Interviewer: The target is a T9SS sorting signal type C domain-containing protein from Elizabethkingia: MTPIGNYYVNLQVSDPRFKLKSVTIYAIIGKPIIKLDNINLSMVKLPTEQLKPGKYLIKYTLSNNINQVMQLIRE

The starting design is an 89-residue minibinder: SLKFRFRFYYLFPISDDEEGPLKQHLILRGDEILRFELVKLKNGKVRLMLYAYRKDDNGEEVEEELMPPRDFDSEKDGRKAFDEVYDEL

Co-folded model of the target and the binder:
Amino acid sequence: MTPIGNYYVNLQVSDPRFKLKSVTIYAIIGKPIIKLDNINLSMVKLPTEQLKPGKYLIKYTLSNNINQVMQLIRE
Amino acid sequence: SLKFRFRFYYLFPISDDEEGPLKQHLILRGDEILRFELVKLKNGKVRLMLYAYRKDDNGEEVEEELMPPRDFDSEKDGRKAFDEVYDEL
Repeated sequence: MTPIGNYYVNLQVSDPRFKLKSVTIYAIIGKPIIKLDNINLSMVKLPTEQLKPGKYLIKYTLSNNINQVMQLIRE
Repeated sequence: SLKFRFRFYYLFPISDDEEGPLKQHLILRGDEILRFELVKLKNGKVRLMLYAYRKDDNGEEVEEELMPPRDFDSEKDGRKAFDEVYDEL
């Protein structure tokens, strides 16, 4: 049985050298949907319950100012 | 309606021999999350990894390695393998 209700994904950086500075979730067509700024933590909750099924991009910036992008698929 | 809270820990980087991710997919599939990654290694190779996260019978989150990690000599080969495996998920 597929759960119905609120859930979220924790995004965590396990390397002690780095922390998250910002995280932005985009629709696959590039429109920002969720933006979390001014983070200085190793973990942040992503409010994935707000997302309709589909493909998204998560852009995150680490404390060394490197940007990374990953794809999130909400099925 | 009932509410479920579901957690997934993204780990990056997770070992001393890893430099950083090249490509990552998080797939929210029913009662599990798939973490599919291609990472750059400090030795110049790349590593392809696929894990599933779900709850066991006691309600605890568990990690399952769905395939052995695979190392490639080049980013090109790693990215090709990533796409091939992803097409089969």

Where do they meet?

Designer: The binder's first strand lies along target residues Tyr7 to Gln12, and its second pairs with target Gln71 to Glu75. All structures and outcomes here are computed, not measured. Each candidate is compared with the template, the best design so far.

Interviewer: What about glutamine in place of the binder's Leu2 and tyrosine in place of Phe8?

Designer: Leu2 grazes target Ile4 and Gly5, and Phe8 rests on target Val9. The pair ranks worse, with no reliable pose. The added hydroxyl may suit nonpolar surroundings poorly, but either edit could be responsible.

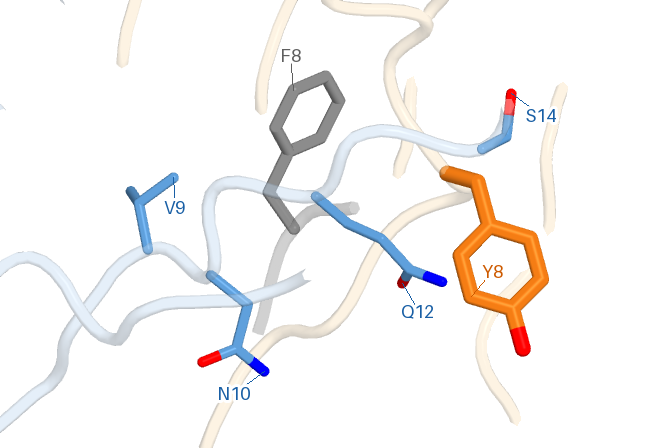
Tyrosine in place of Phe8, overlaid on the template's pose near target Val9, Asn10 and Gln12, with the old side chain gray, the new orange and target residues blue. The close-ups each come from a single predicted structure, whose polar contacts are dashed; the discussion ignores those that don't recur across predictions.

Interviewer: Isoleucine in place of Leu2, with methionine in place of Leu11?

Designer: Both leucines make only glancing contact, Leu11 with target Gln12. The ranking holds level. Met11 reaches target Ser14 while Ile2 finds no lasting partner, suggesting both are peripheral.

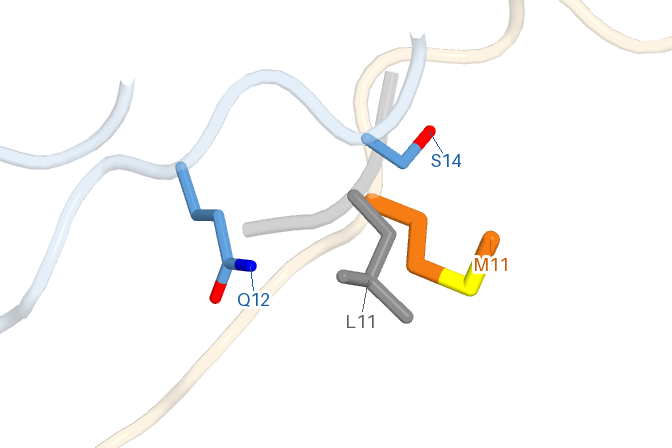
Methionine in place of Leu11, by target Gln12 and Ser14.

Interviewer: Glutamate in place of Tyr10 and aspartate in place of Leu26?

Designer: Tyr10 brushes target Leu11 and Gln12. Leu26 sits against target Val9 and Leu72, its backbone paired with Gln71 and Ile73. This candidate is far less likely to bind, by the model, and has no dependable pose. Burying charge against nonpolar residues is a plausible cost.

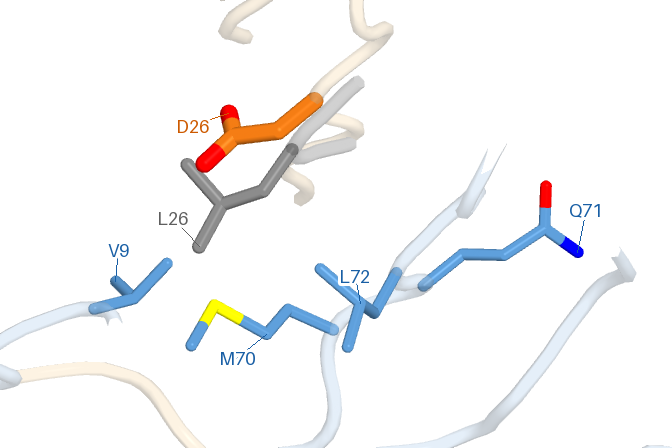
Aspartate in place of Leu26, overlaid on the template's pose near target Val9, Met70 and Leu72.

Interviewer: Phenylalanine in place of Arg5, plus glutamine in place of Tyr10?

Designer: Arg5 leans on target Tyr8, and Tyr10 is only lightly engaged. Little change is predicted. Phe5 skims target Tyr8 and Asn10, and Gln10 skims Gln12 and Ser14, so neither seems to add much.

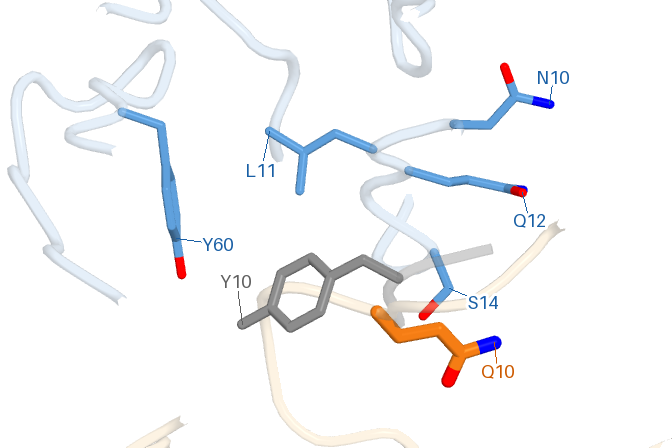
Glutamine in place of Tyr10, near target Leu11, Gln12 and Ser14.

Interviewer: Valine in place of Arg5 and phenylalanine in place of Gln24?

Designer: Besides Arg5's contact with target Tyr8, this affects Gln24, which hydrogen-bonds to target Tyr60, touches Met70 and pairs with Gln71's backbone. Together the edits are expected to hurt. The pose is uncertain, and I can't separate their effects.

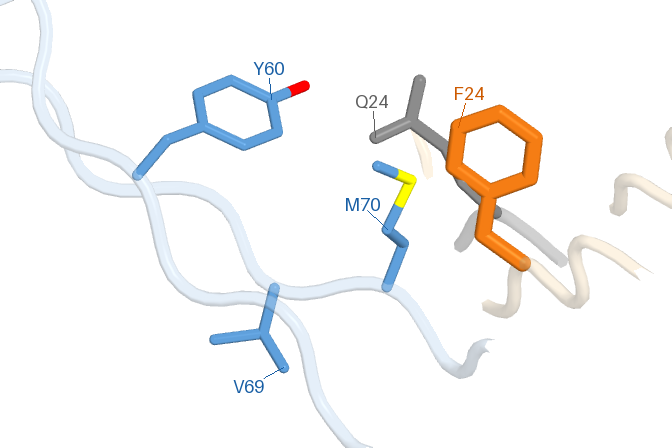
Phenylalanine in place of Gln24, near target Tyr60, Val69 and Met70.

Interviewer: And isoleucine in place of Gln24, alone?

Designer: That removes the same amide beside target Tyr60 and Met70. It ranks far worse, leaving no trustworthy pose. Perhaps this spot prefers some polarity to a bulky hydrocarbon.

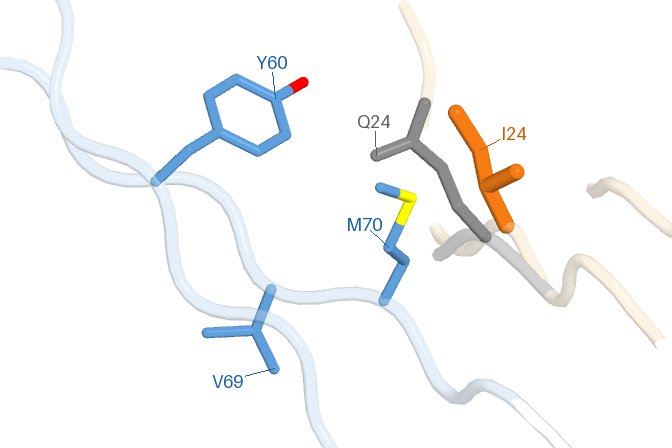
Isoleucine in place of Gln24, near target Tyr60, Val69 and Met70.

Interviewer: Glutamate in place of Arg5, with isoleucine in place of Tyr10?

Designer: Arg5 lies on target Tyr8, while Tyr10 hardly reaches Leu11 and Gln12. The pair is predicted to boost binding and becomes the template. Glu5 keeps the Tyr8 contact, and Ile10 nestles against target Leu11 and Tyr60. New backbone hydrogen bonds link binder Phe6 to target Asn10, and binder Phe8 and Ile10 to target Gln12. Isoleucine favors strands, which may encourage this pairing, though the credit is shared.

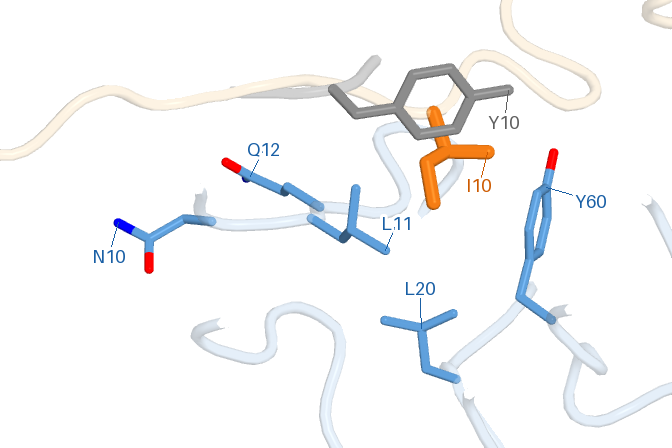
Isoleucine in place of Tyr10, near target Leu11, Gln12 and Tyr60.

Interviewer: Isoleucine in place of Leu26?

Designer: Leu26 now touches target Leu72 and pairs with Gln71 and Ile73. The candidate ranks about the same. Ile26 adds target Met70, but binder Phe8 loses its backbone bond to target Gln12, possibly offsetting that.

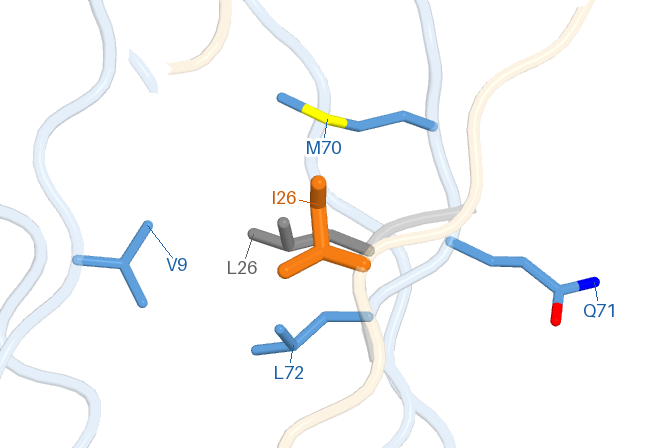
Isoleucine in place of Leu26, near target Val9, Met70 and Leu72.

Interviewer: Leucine in place of Phe6 and methionine in place of Leu26?

Designer: Phe6 rests on target Tyr7 and pairs with Tyr8 and Asn10; Leu26 rests on target Leu72. These edits are predicted to stabilize the complex greatly, so both carry forward. Leu6 preserves the old contacts, while Met26 reaches target Val9, Ile58 and Met70 as well as Leu72. Its flexible chain may fill that hydrophobic patch better, but neither edit is tested alone.

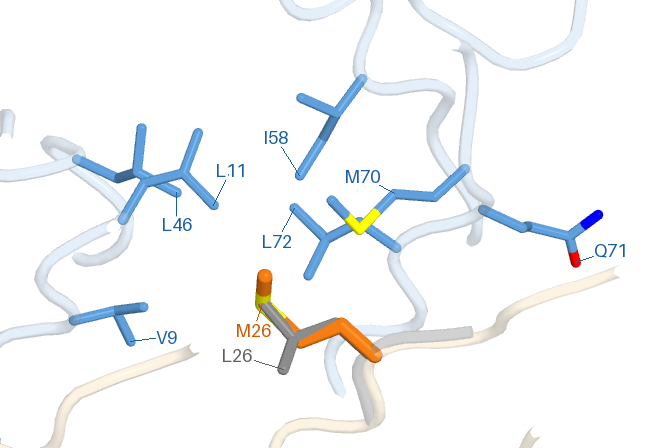
Methionine in place of Leu26, among target Val9, Ile58, Met70 and Leu72.

Interviewer: Threonine in place of Gln24?

Designer: In this template, Gln24 keeps only its backbone bond to target Gln71. The edit is expected to help and joins the template. Thr24 retains that bond and contacts target Met70, while binder Phe12 gains target Asp15, Phe18 and Leu62. Threonine branches like isoleucine but is smaller and polar, which may explain their different outcomes.

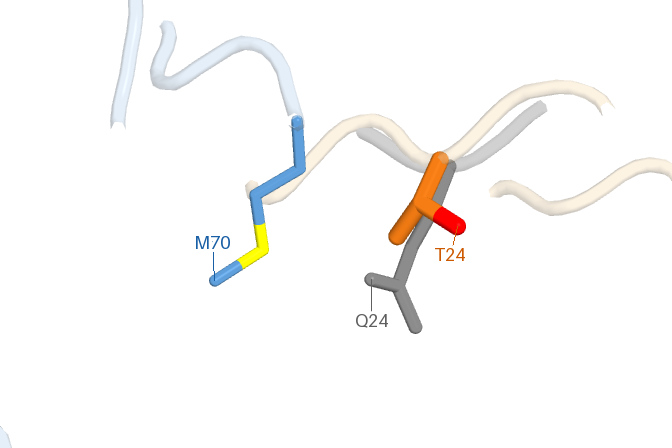
Threonine in place of Gln24, beside target Met70.

Interviewer: Glutamate in place of Arg7 and methionine in place of Ile27?

Designer: Arg7 grazes target Asn10 and Gln12, and Ile27 lies against target Ile73 and Glu75. Binding is predicted to diminish sharply, and no convincing pose emerges. The contacts don't reveal which edit matters.

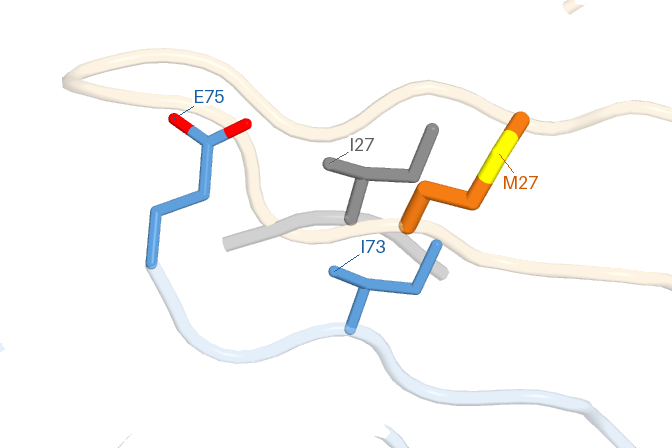
Methionine in place of Ile27, near target Ile73 and Glu75.

Interviewer: Tyrosine in place of Phe4, with alanine in place of Glu5?

Designer: Phe4 covers target Asn6 and Tyr7, pairing with Asn6 and Tyr8. Glu5 touches target Tyr8 and hydrogen-bonds to Asn10. The model sees no real difference. Tyr4 keeps the old contacts and Ala5 keeps only Tyr8, so the bond to Asn10 seems dispensable.

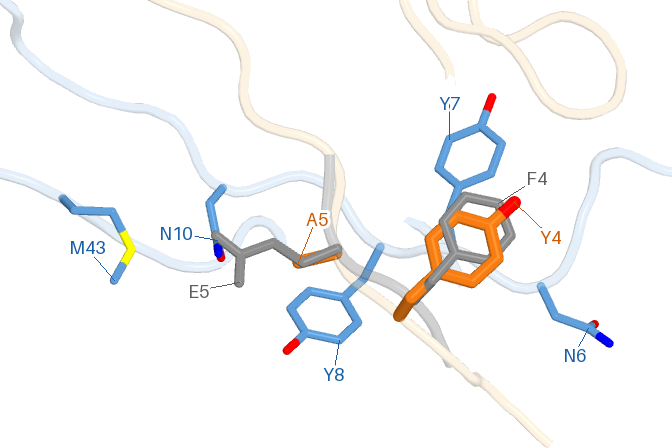
Tyrosine in place of Phe4 and alanine in place of Glu5, near target Asn6, Tyr7, Tyr8 and Asn10.

Interviewer: Tryptophan in place of Glu5?

Designer: Again the contacts at stake are target Tyr8 and Asn10. This one is less likely to bind, by the model. Trp5 keeps only Tyr8, and binder Phe12 loses target Asp15, Phe18 and Asn64. The alanine candidate sheds similar contacts without penalty, so tryptophan's exceptional bulk may be the problem.

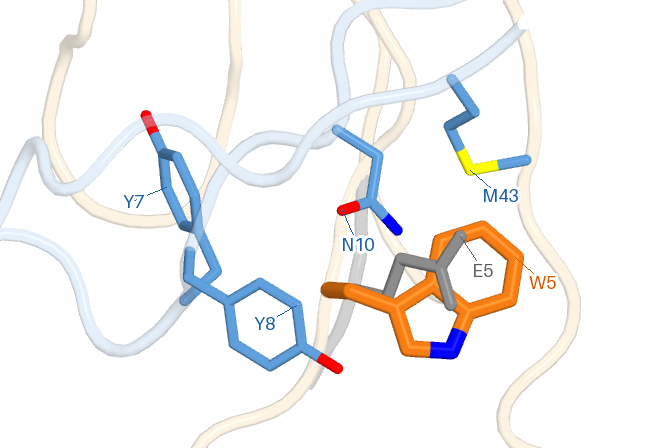
Tryptophan in place of Glu5, near target Tyr8, Asn10 and Met43.

Interviewer: Leucine in place of Phe8?

Designer: Phe8 now presses on target Leu11 and Met70 and pairs with Asn10 and Gln12. The edit is predicted to destabilize the complex severely. Leu8 retains just the Gln12 bond, and binder Ile10 and Phe12 lose backbone bonds to target Ser14 and Asp15. The ring probably braces the paired strand.

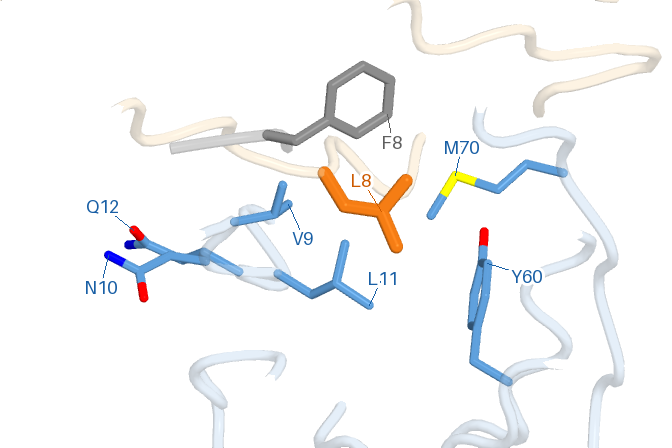
Leucine in place of Phe8, near target Asn10, Leu11, Gln12 and Met70.

Interviewer: Lysine in place of the binder's Leu11?

Designer: Leu11 only skims target Ser14. The ranking is essentially unchanged. Lys11 skims it too, and presumably its charge can stay in water.

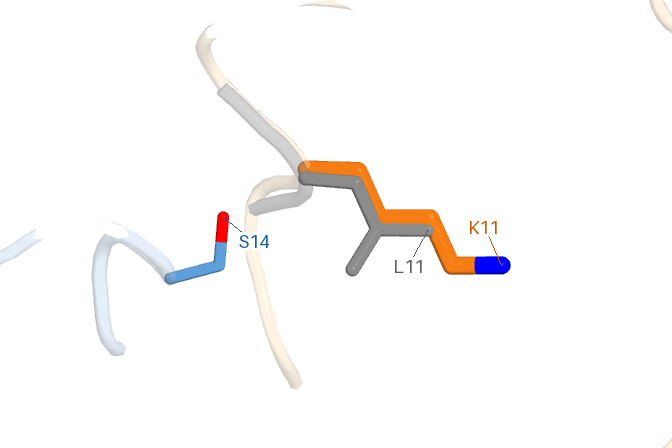
Lysine in place of Leu11, beside target Ser14.

Interviewer: Glutamate in place of Phe4 and glycine in place of Arg7?

Designer: Phe4 holds target Asn6, Tyr7 and Tyr8, while Arg7 brushes Asn10 and Gln12. The pair is expected to hurt badly. Glu4 makes no stable contact, Gly7 scarcely meets target Tyr8 and Asn10, and binder Leu6 loses its backbone bond to target Asn10. Both the missing ring and glycine's flexibility could loosen the strand.

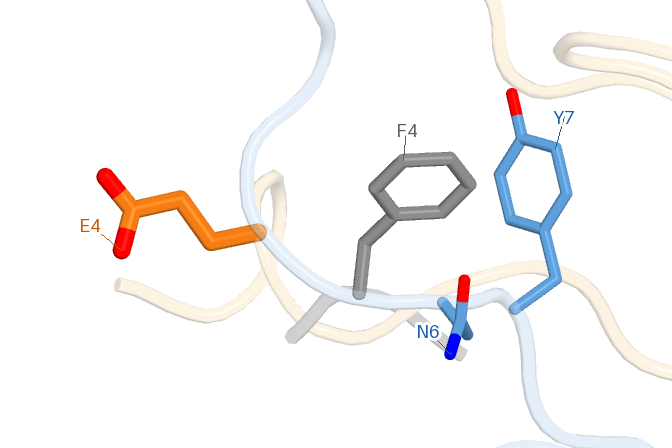
Glutamate in place of Phe4, near target Asn6 and Tyr7.

Interviewer: Histidine in place of Phe12 and phenylalanine in place of Leu28?

Designer: Phe12 sits among target Phe18, Leu62, Asn64 and Ile66. Leu28 fits against target Thr48, Leu72 and Arg74, pairing with Ile73 and Glu75. The candidate ranks far worse and lacks a credible pose. Histidine may be too polar, phenylalanine too large, or both.

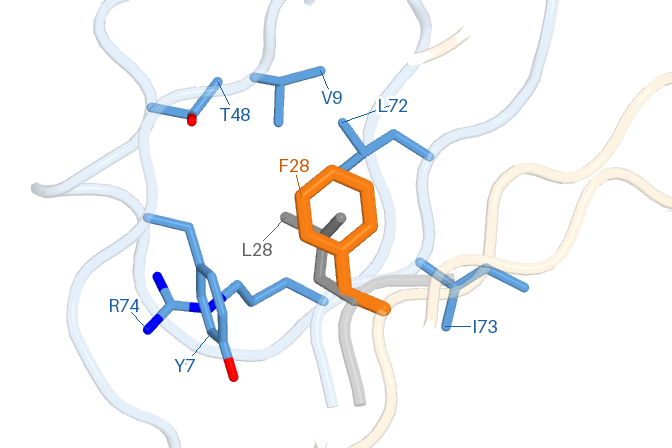
Phenylalanine in place of Leu28, near target Thr48, Leu72 and Arg74.

Interviewer: Which design comes out best overall?

Designer: The template carrying Glu5, Leu6, Ile10, Thr24 and Met26. It ranks far better than the start, with a confidently predicted interface: SLKFELRFYILFPISDDEEGPLKTHMILRGDEILRFELVKLKNGKVRLMLYAYRKDDNGEEVEEELMPPRDFDSEKDGRKAFDEVYDEL

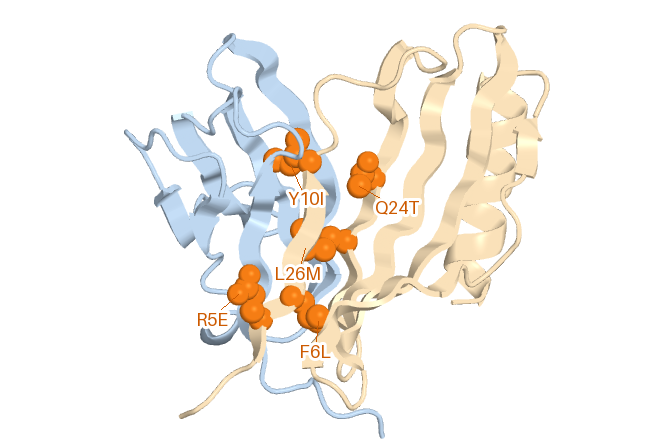
The final complex, with the target pale blue, the binder pale orange and side chains that differ from the start as orange spheres.

Interviewer: What does this target want from a binder?

Designer: The predictions favor two strands paired with the target's backbone, one along Asn6 to Asp15 and one along Gln71 to Glu75. On the binder, the clearest preferences are phenylalanine at 8, against target Leu11 and Met70, and small, polar threonine at 24, beside target Met70.

Paired edits suggest an aromatic ring at binder position 4, leucine at 6, isoleucine at 10 and methionine at 26, largely meeting nonpolar target side chains. They also favor keeping binder Arg7, Phe12, Ile27 and Leu28, while position 11 tolerates variety.

The predictions argue against tryptophan at 5, leucine at 8 and isoleucine at 24, and, less certainly, against acidic residues at 4, 10 or 26 and glycine within the first strand.